Side-chain changes in a minibinder against RsfS

The target is the ribosomal silencing factor RsfS from Erysipelotrichaceae.

Target sequence: MNEILKKAVHALDEKKANRITVYDFREINPYMEYVVIASASNQRQVWALADHVVDSAKEAGYDLRAIEGTRESRWVLVDLHDVVVHVFLEEEREHYGLEKLYADVPRLEAL

Starting binder sequence: MSEELKELIDYLEEIYKTSSYSEIKKDSKYYEKFKKLLKKAFPDKEFTDDQLDDLFFIFGKLRIPNPDIAENLVELVLEQ

Predicted complex (target, then binder):
């Protein structure tokens, strides 16, 4: 199991993220192995979840490539190279319908 | 994967390697080249200005990893 993936999912779970979903891109993409999508219940939680993922990754010695968004964002991206984490305000996630986009991408069930 | 779609994906990957969507959005040259490459990759599709705006935003945020996902994203936006 990818260690940074475990850390990211754990960090999201610790802060009570909703609908944490992991997509396995290893057979699809040479640059990015996993995409993690999670939902926040309110605006402040969006940043809090993303920030906690960043903090947990740094504590474990992993490099942050980029964070896209601010404390006011409804969609924050955390790029940890092999793992990309998306944190959405719940209604923003429903608006884009990402589950349709990734319908053919394998999901990891046992995290 | 068409050469045109590969060119679009390579361009998106290159511009977001060191810059955020917020930074890229401030300079219209990126949006104009994105539109050119998108239309070249999907010559049979027509896009409204709102659809082009949505695609530019979403492509920038999703780190689209391959042509099949890119095709699905275009179709999803056009269905709205």

All structures and outcomes here are computed predictions, and none has been checked by experiment.

Round 1 changed the binder by K61->S + L62->R + I69->K, which was predicted to be damaging. In the starting design, binder K61 hydrogen-bonded to the backbone of target E68 and W75, binder L62 lay against target W75 and L98, and binder I69 rested on target F25, L101 and Y102. The variant could not be placed reliably on the target, so its contacts are unknown. Putting positive charges on two hydrophobic patches is a plausible cause, but the three changes cannot be separated. The starting design stayed.

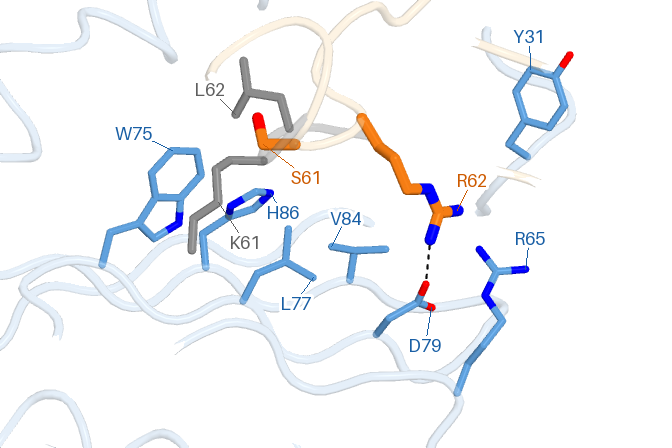
L62->R and K61->S near target W75, L77 and H86, with old side chains in gray, new ones in orange and target residues in blue. Here and below, any dashes link polar atoms that lie close in one sampled model; a bond that most other predictions lack is treated as absent in the text.

Round 2 tried K61->M alone, and the prediction was advantageous. Methionine gave up the lysine's hydrogen bonds but packed against target E68, W75 and L77. Binder Y16, K17 and S22 gained backbone hydrogen bonds to target R65 or E68, while binder L62 and P65 lost some packing. A flexible, uncharged chain probably suits the greasy surface of these target strands better than a charge that is costly to bury. This became the best design so far.

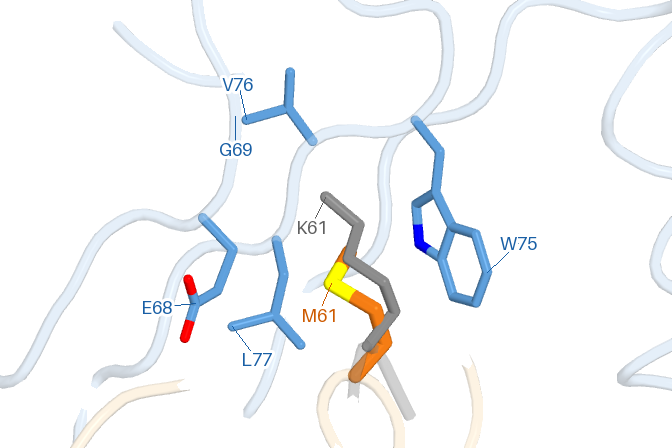
K61->M beside target E68, W75 and L77.

In round 3, D54->E was predicted to be tolerated, with no real gain or loss. The binder's aspartate had no stable contact, and the longer glutamate only grazed target H95 and Y96, apparently too little to matter. The change was not kept.

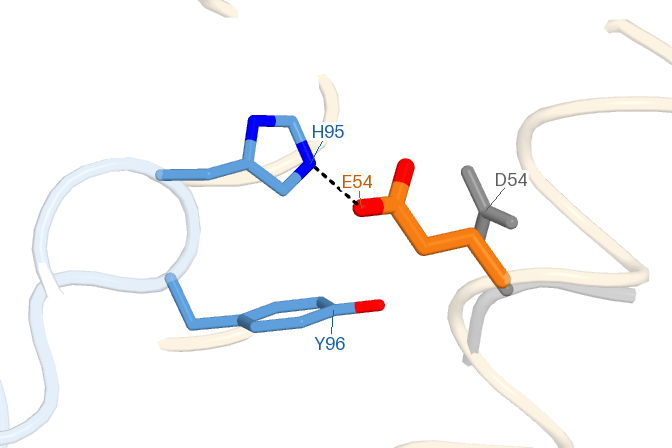
D54->E near target H95 and Y96.

R63->H, in round 4, came out as damaging in the prediction. From a binder loop, the arginine had formed salt bridges with target E68 and D79 while lying across target L77. Histidine still touched L77 and hydrogen-bonded to D79, but the salt bridges were gone. Shorter and mostly neutral, it is likely a poor match for this acidic spot, and R63 stayed.

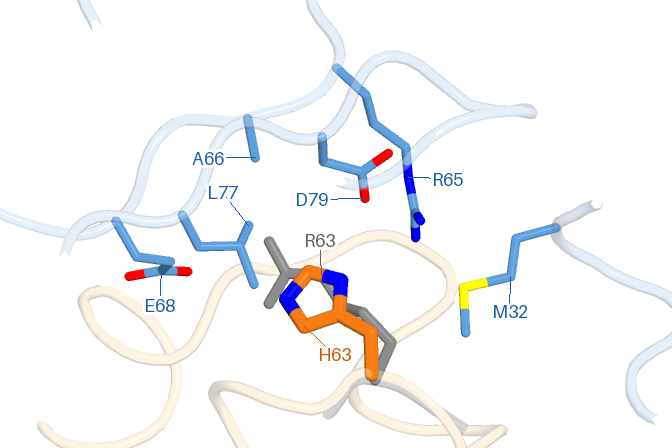
R63->H among target E68, L77 and D79.

Round 5 combined S20->K + L62->I, and the pair was predicted to be tolerated. Binder position 20, in a loop, only skimmed the area around target A66 and E68 with either residue. At binder position 62, leucine's packing on target L98 gave way to glancing contacts with target M32, L98, L101 and Y102. Isoleucine preserved the hydrophobic character without an evident benefit, and neither change was carried forward.

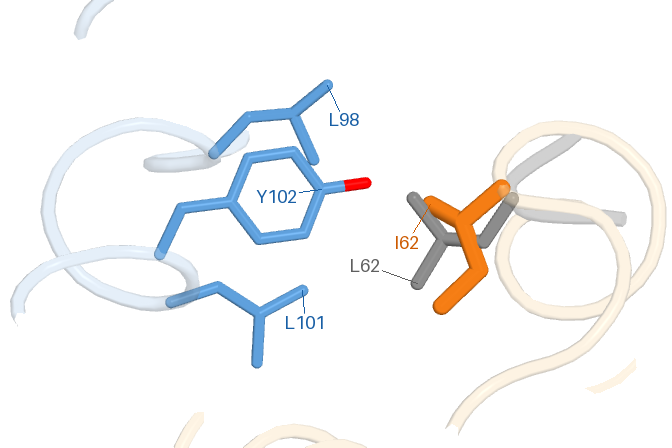
L62->I near target L98, L101 and Y102.

For round 6 the change was I58->L, predicted to be damaging. Both isomers packed on target W75 and Y96, so the direct contacts do not explain the result. Nearby, binder M61 lost target L77 and binder R63 lost its packing on target E68, although binder L62 and P65 gained contacts. The different branching may have shifted how the helix sits. I58 was retained.

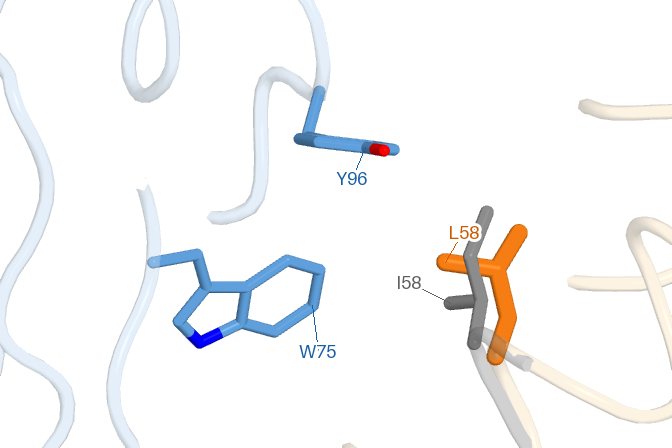
I58->L against target W75 and Y96.

Round 7 tested F57->L, and the modelled effect was damaging. The binder's phenylalanine had packed on target W75. Leucine touched both W75 and target Y96, but binder K17 and S22 lost their hydrogen bonds to target R65 and E68. A broad aromatic face may fit the tryptophan better than a smaller aliphatic group does, even one that reaches an extra neighbour. F57 stayed.

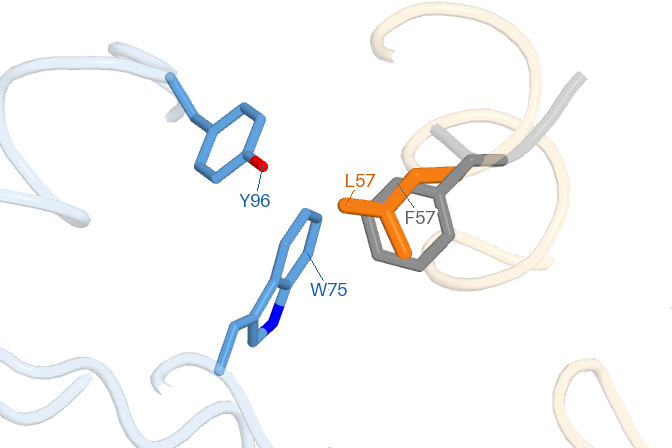
F57->L beside target W75 and Y96.

With I64->T in round 8, the predicted effect was damaging. This binder loop residue had packed on target Y31 and made a backbone hydrogen bond to target N29. Threonine kept neither interaction and merely brushed target N29 and M32. The larger nonpolar side chain probably helps seat the loop against the tyrosine, and it was left in place.

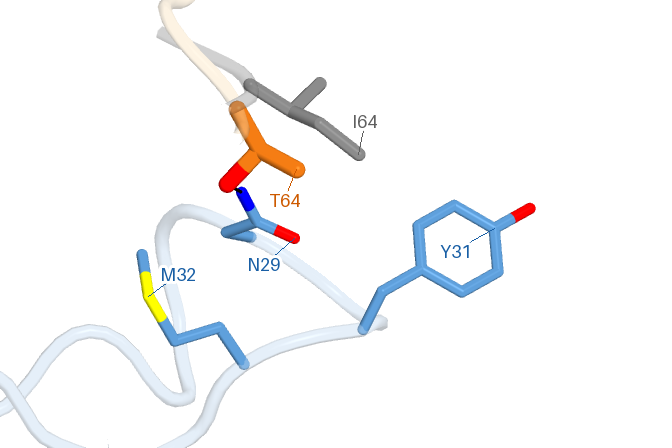
I64->T near target N29, Y31 and M32.

Round 9 made D54->E + G60->F, a combination predicted to be advantageous. Binder E54 again only grazed target H95 and Y96, whereas the new phenylalanine packed on target E68, where glycine had offered no contact. Binder L62 regained target W75 and binder K17 settled against target R65, despite their like charges, while the backbone hydrogen bonds gained in round 2 disappeared. Since D54->E alone had been neutral on the same design, G60->F probably supplied the gain, by covering more of the target and perhaps by steadying the helix. Both changes entered the best design so far.

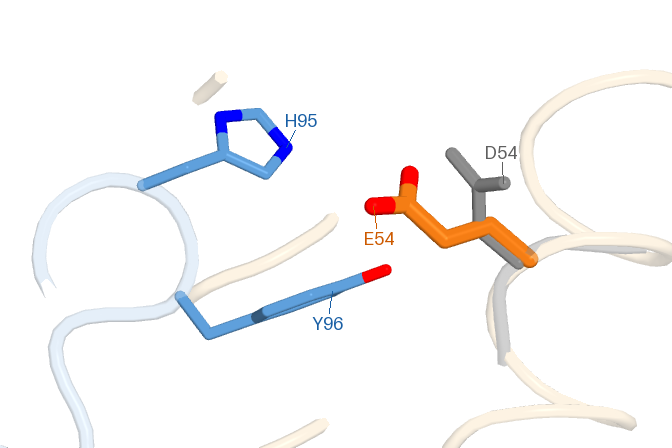
D54->E with target H95 and Y96.

N72->K followed in round 10 and was predicted to be advantageous. On the binder's last helix, asparagine had made only faint contact with target L101. Lysine reached out to form a salt bridge with target D104, so its length and positive charge seem to suit this edge of the site. Binder P65 lost its packing on target I28, but the design came out ahead and K72 was kept.

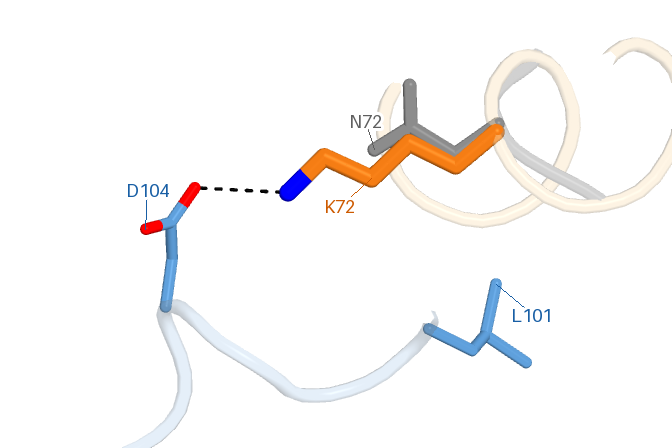
N72->K near target L101 and D104.

Round 11 brought Y21->F + P65->A + L76->M, and together they were computed to be advantageous. Binder position 21 kept its backbone hydrogen bond to target E68, which needs no tyrosine hydroxyl. Alanine at binder position 65 gave up proline's packing on target F25, N29 and M32, leaving a light touch on N29. Binder M76 spread over target K100 and L101, where leucine had reached only L101.

Elsewhere, binder E13 and K17 came to lie on target Y31, and binder K72 traded its salt bridge for a hydrogen bond to the backbone of target K100. That salt bridge was evidently dispensable. No single change can be given the credit, and all three were carried forward.

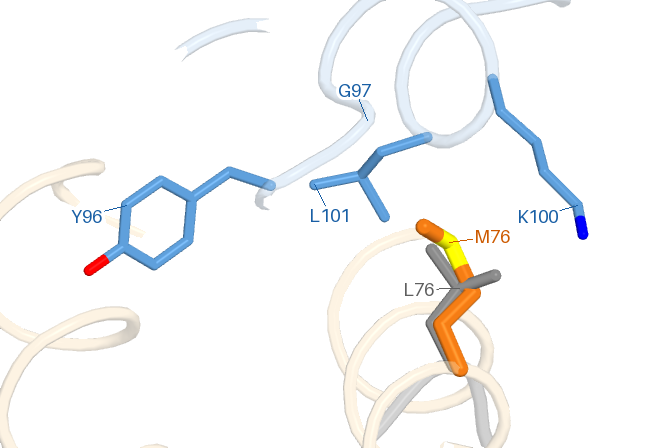
L76->M alongside target G97, K100 and L101.

In round 12, Y16->E + F47->Y + Q80->R was predicted to be damaging. Binder position 16 lost its slight contacts with target Y31, R65 and D79, and binder position 47 stayed away from the target. At the binder's C-terminus, arginine packed on target H95 and hydrogen-bonded to it and to the backbone of target Y96, much more than glutamine had done. However, binder E13 and K17 came off target Y31, and binder K72 switched back to target D104. Those shifts may have outweighed the new bonds, though the responsible change is unknown. All three were dropped.

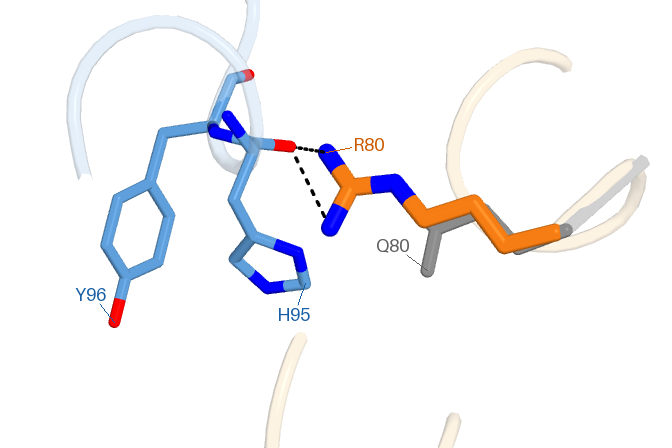
Q80->R beside target H95 and Y96.

Round 13 paired F60->R + K72->I, with a damaging result in the prediction. Binder R60 replaced the ring's packing on target E68 with a salt bridge. Binder I72 still packed on target L101 but could not hydrogen-bond to the backbone of target K100. Binder F21 also lost its bond to E68, and binder L73 came off L101. The new salt bridge did not rescue the pair, and neither change was kept.

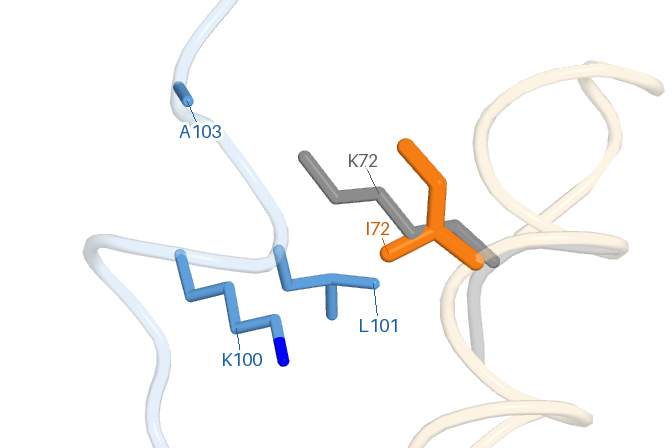
K72->I near target K100, L101 and A103.

Round 14 used F60->I + K72->I and was predicted to be strongly damaging. Binder I72 behaved as before, but binder I60 made no lasting contact, and binder M61 lost its packing on target E68. As this variant differed from the previous one only at position 60, isoleucine appears to be a poorer choice there than arginine. Its short, branched side chain probably cannot reach E68 as arginine and phenylalanine could. The best design so far was unchanged.

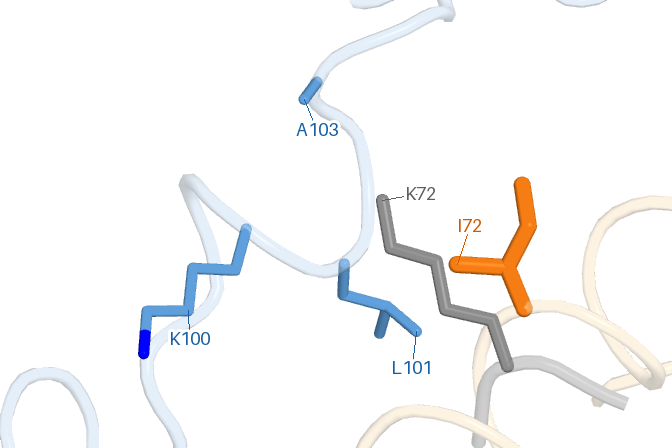
K72->I with target K100, L101 and A103.

L52->F, the change in round 15, was predicted to be tolerated. Neither side chain at this binder helix position had a stable contact with the target, which fits the lack of any clear effect. The leucine stayed.

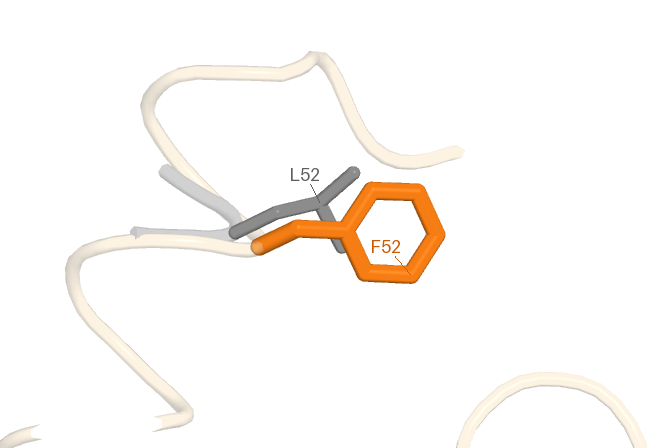
L52->F, with no target residue close enough to be drawn.

Round 16 introduced L12->I + S22->E, and the prediction was advantageous. Neither binder position made a lasting contact with the target before or after, so the contacts give no explanation. An effect on the binder's own helices or on its overall charge is possible. Both changes joined the best design so far.

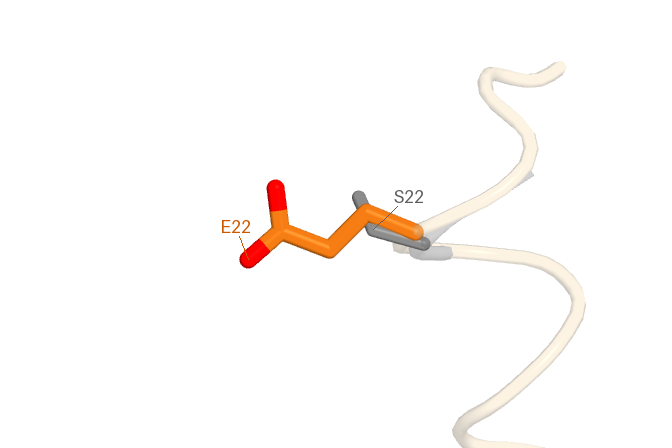
S22->E, with no target residue near enough to be shown.

In round 17, L62->F was predicted to be severely damaging. The binder's leucine had packed on target W75 and L98, and phenylalanine touched those along with target H86, F88 and L101. With isoleucine tolerated here in round 5, the likely problem was size and shape: a rigid ring may crowd this hydrophobic pocket, however many residues it touches. L62 was retained.

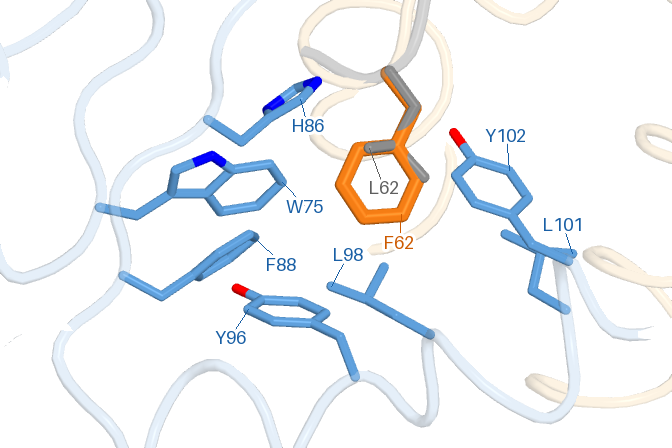
L62->F among target W75, H86, F88, L98 and L101.

The best design overall was the one from round 16, predicted to be far better than the start and with a confidently modelled interface. It carried L12->I + Y21->F + S22->E + D54->E + G60->F + K61->M + P65->A + N72->K + L76->M.

Final binder sequence: MSEELKELIDYIEEIYKTSSFEEIKKDSKYYEKFKKLLKKAFPDKEFTDDQLDELFFIFFMLRIANPDIAEKLVEMVLEQ

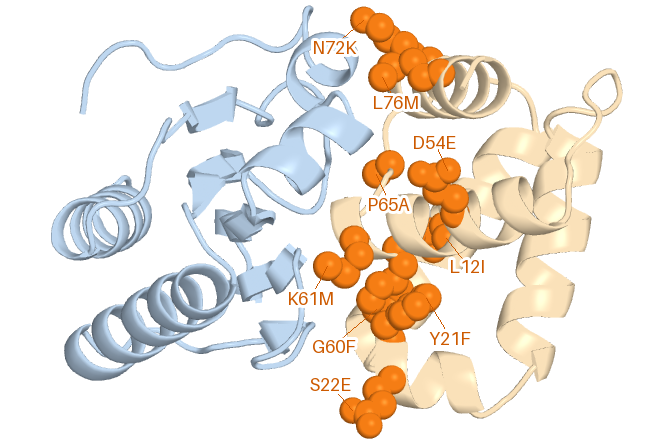
The final complex, with the target in pale blue, the binder in pale orange and side chains that differ from the start as orange spheres.

For this target, the predictions favor a hydrophobic binder helix laid over target W75, L77, Y96 and L98. On the binder, that means an aromatic ring at 57, isoleucine at 58, methionine rather than lysine at 61, and a medium-sized aliphatic residue at 62. Phenylalanine at binder position 60 covers target E68. In the following loop, the predictions favor arginine at 63 for the salt bridge to target D79, and isoleucine over threonine at 64.

A second patch, target F25, K100, L101 and Y102, is covered in the model by binder I69, L73 and M76, with a long, hydrogen-bonding lysine favored at binder position 72. The predictions argue against a ring at 62, a short branched residue at 60, and losing the charge at 63. Positive charges at 62 and 69 are also suspect, though they were tried only as part of one combination. Added contacts or salt bridges did not reliably improve the predictions, which seemed to depend more on each side chain fitting the space available.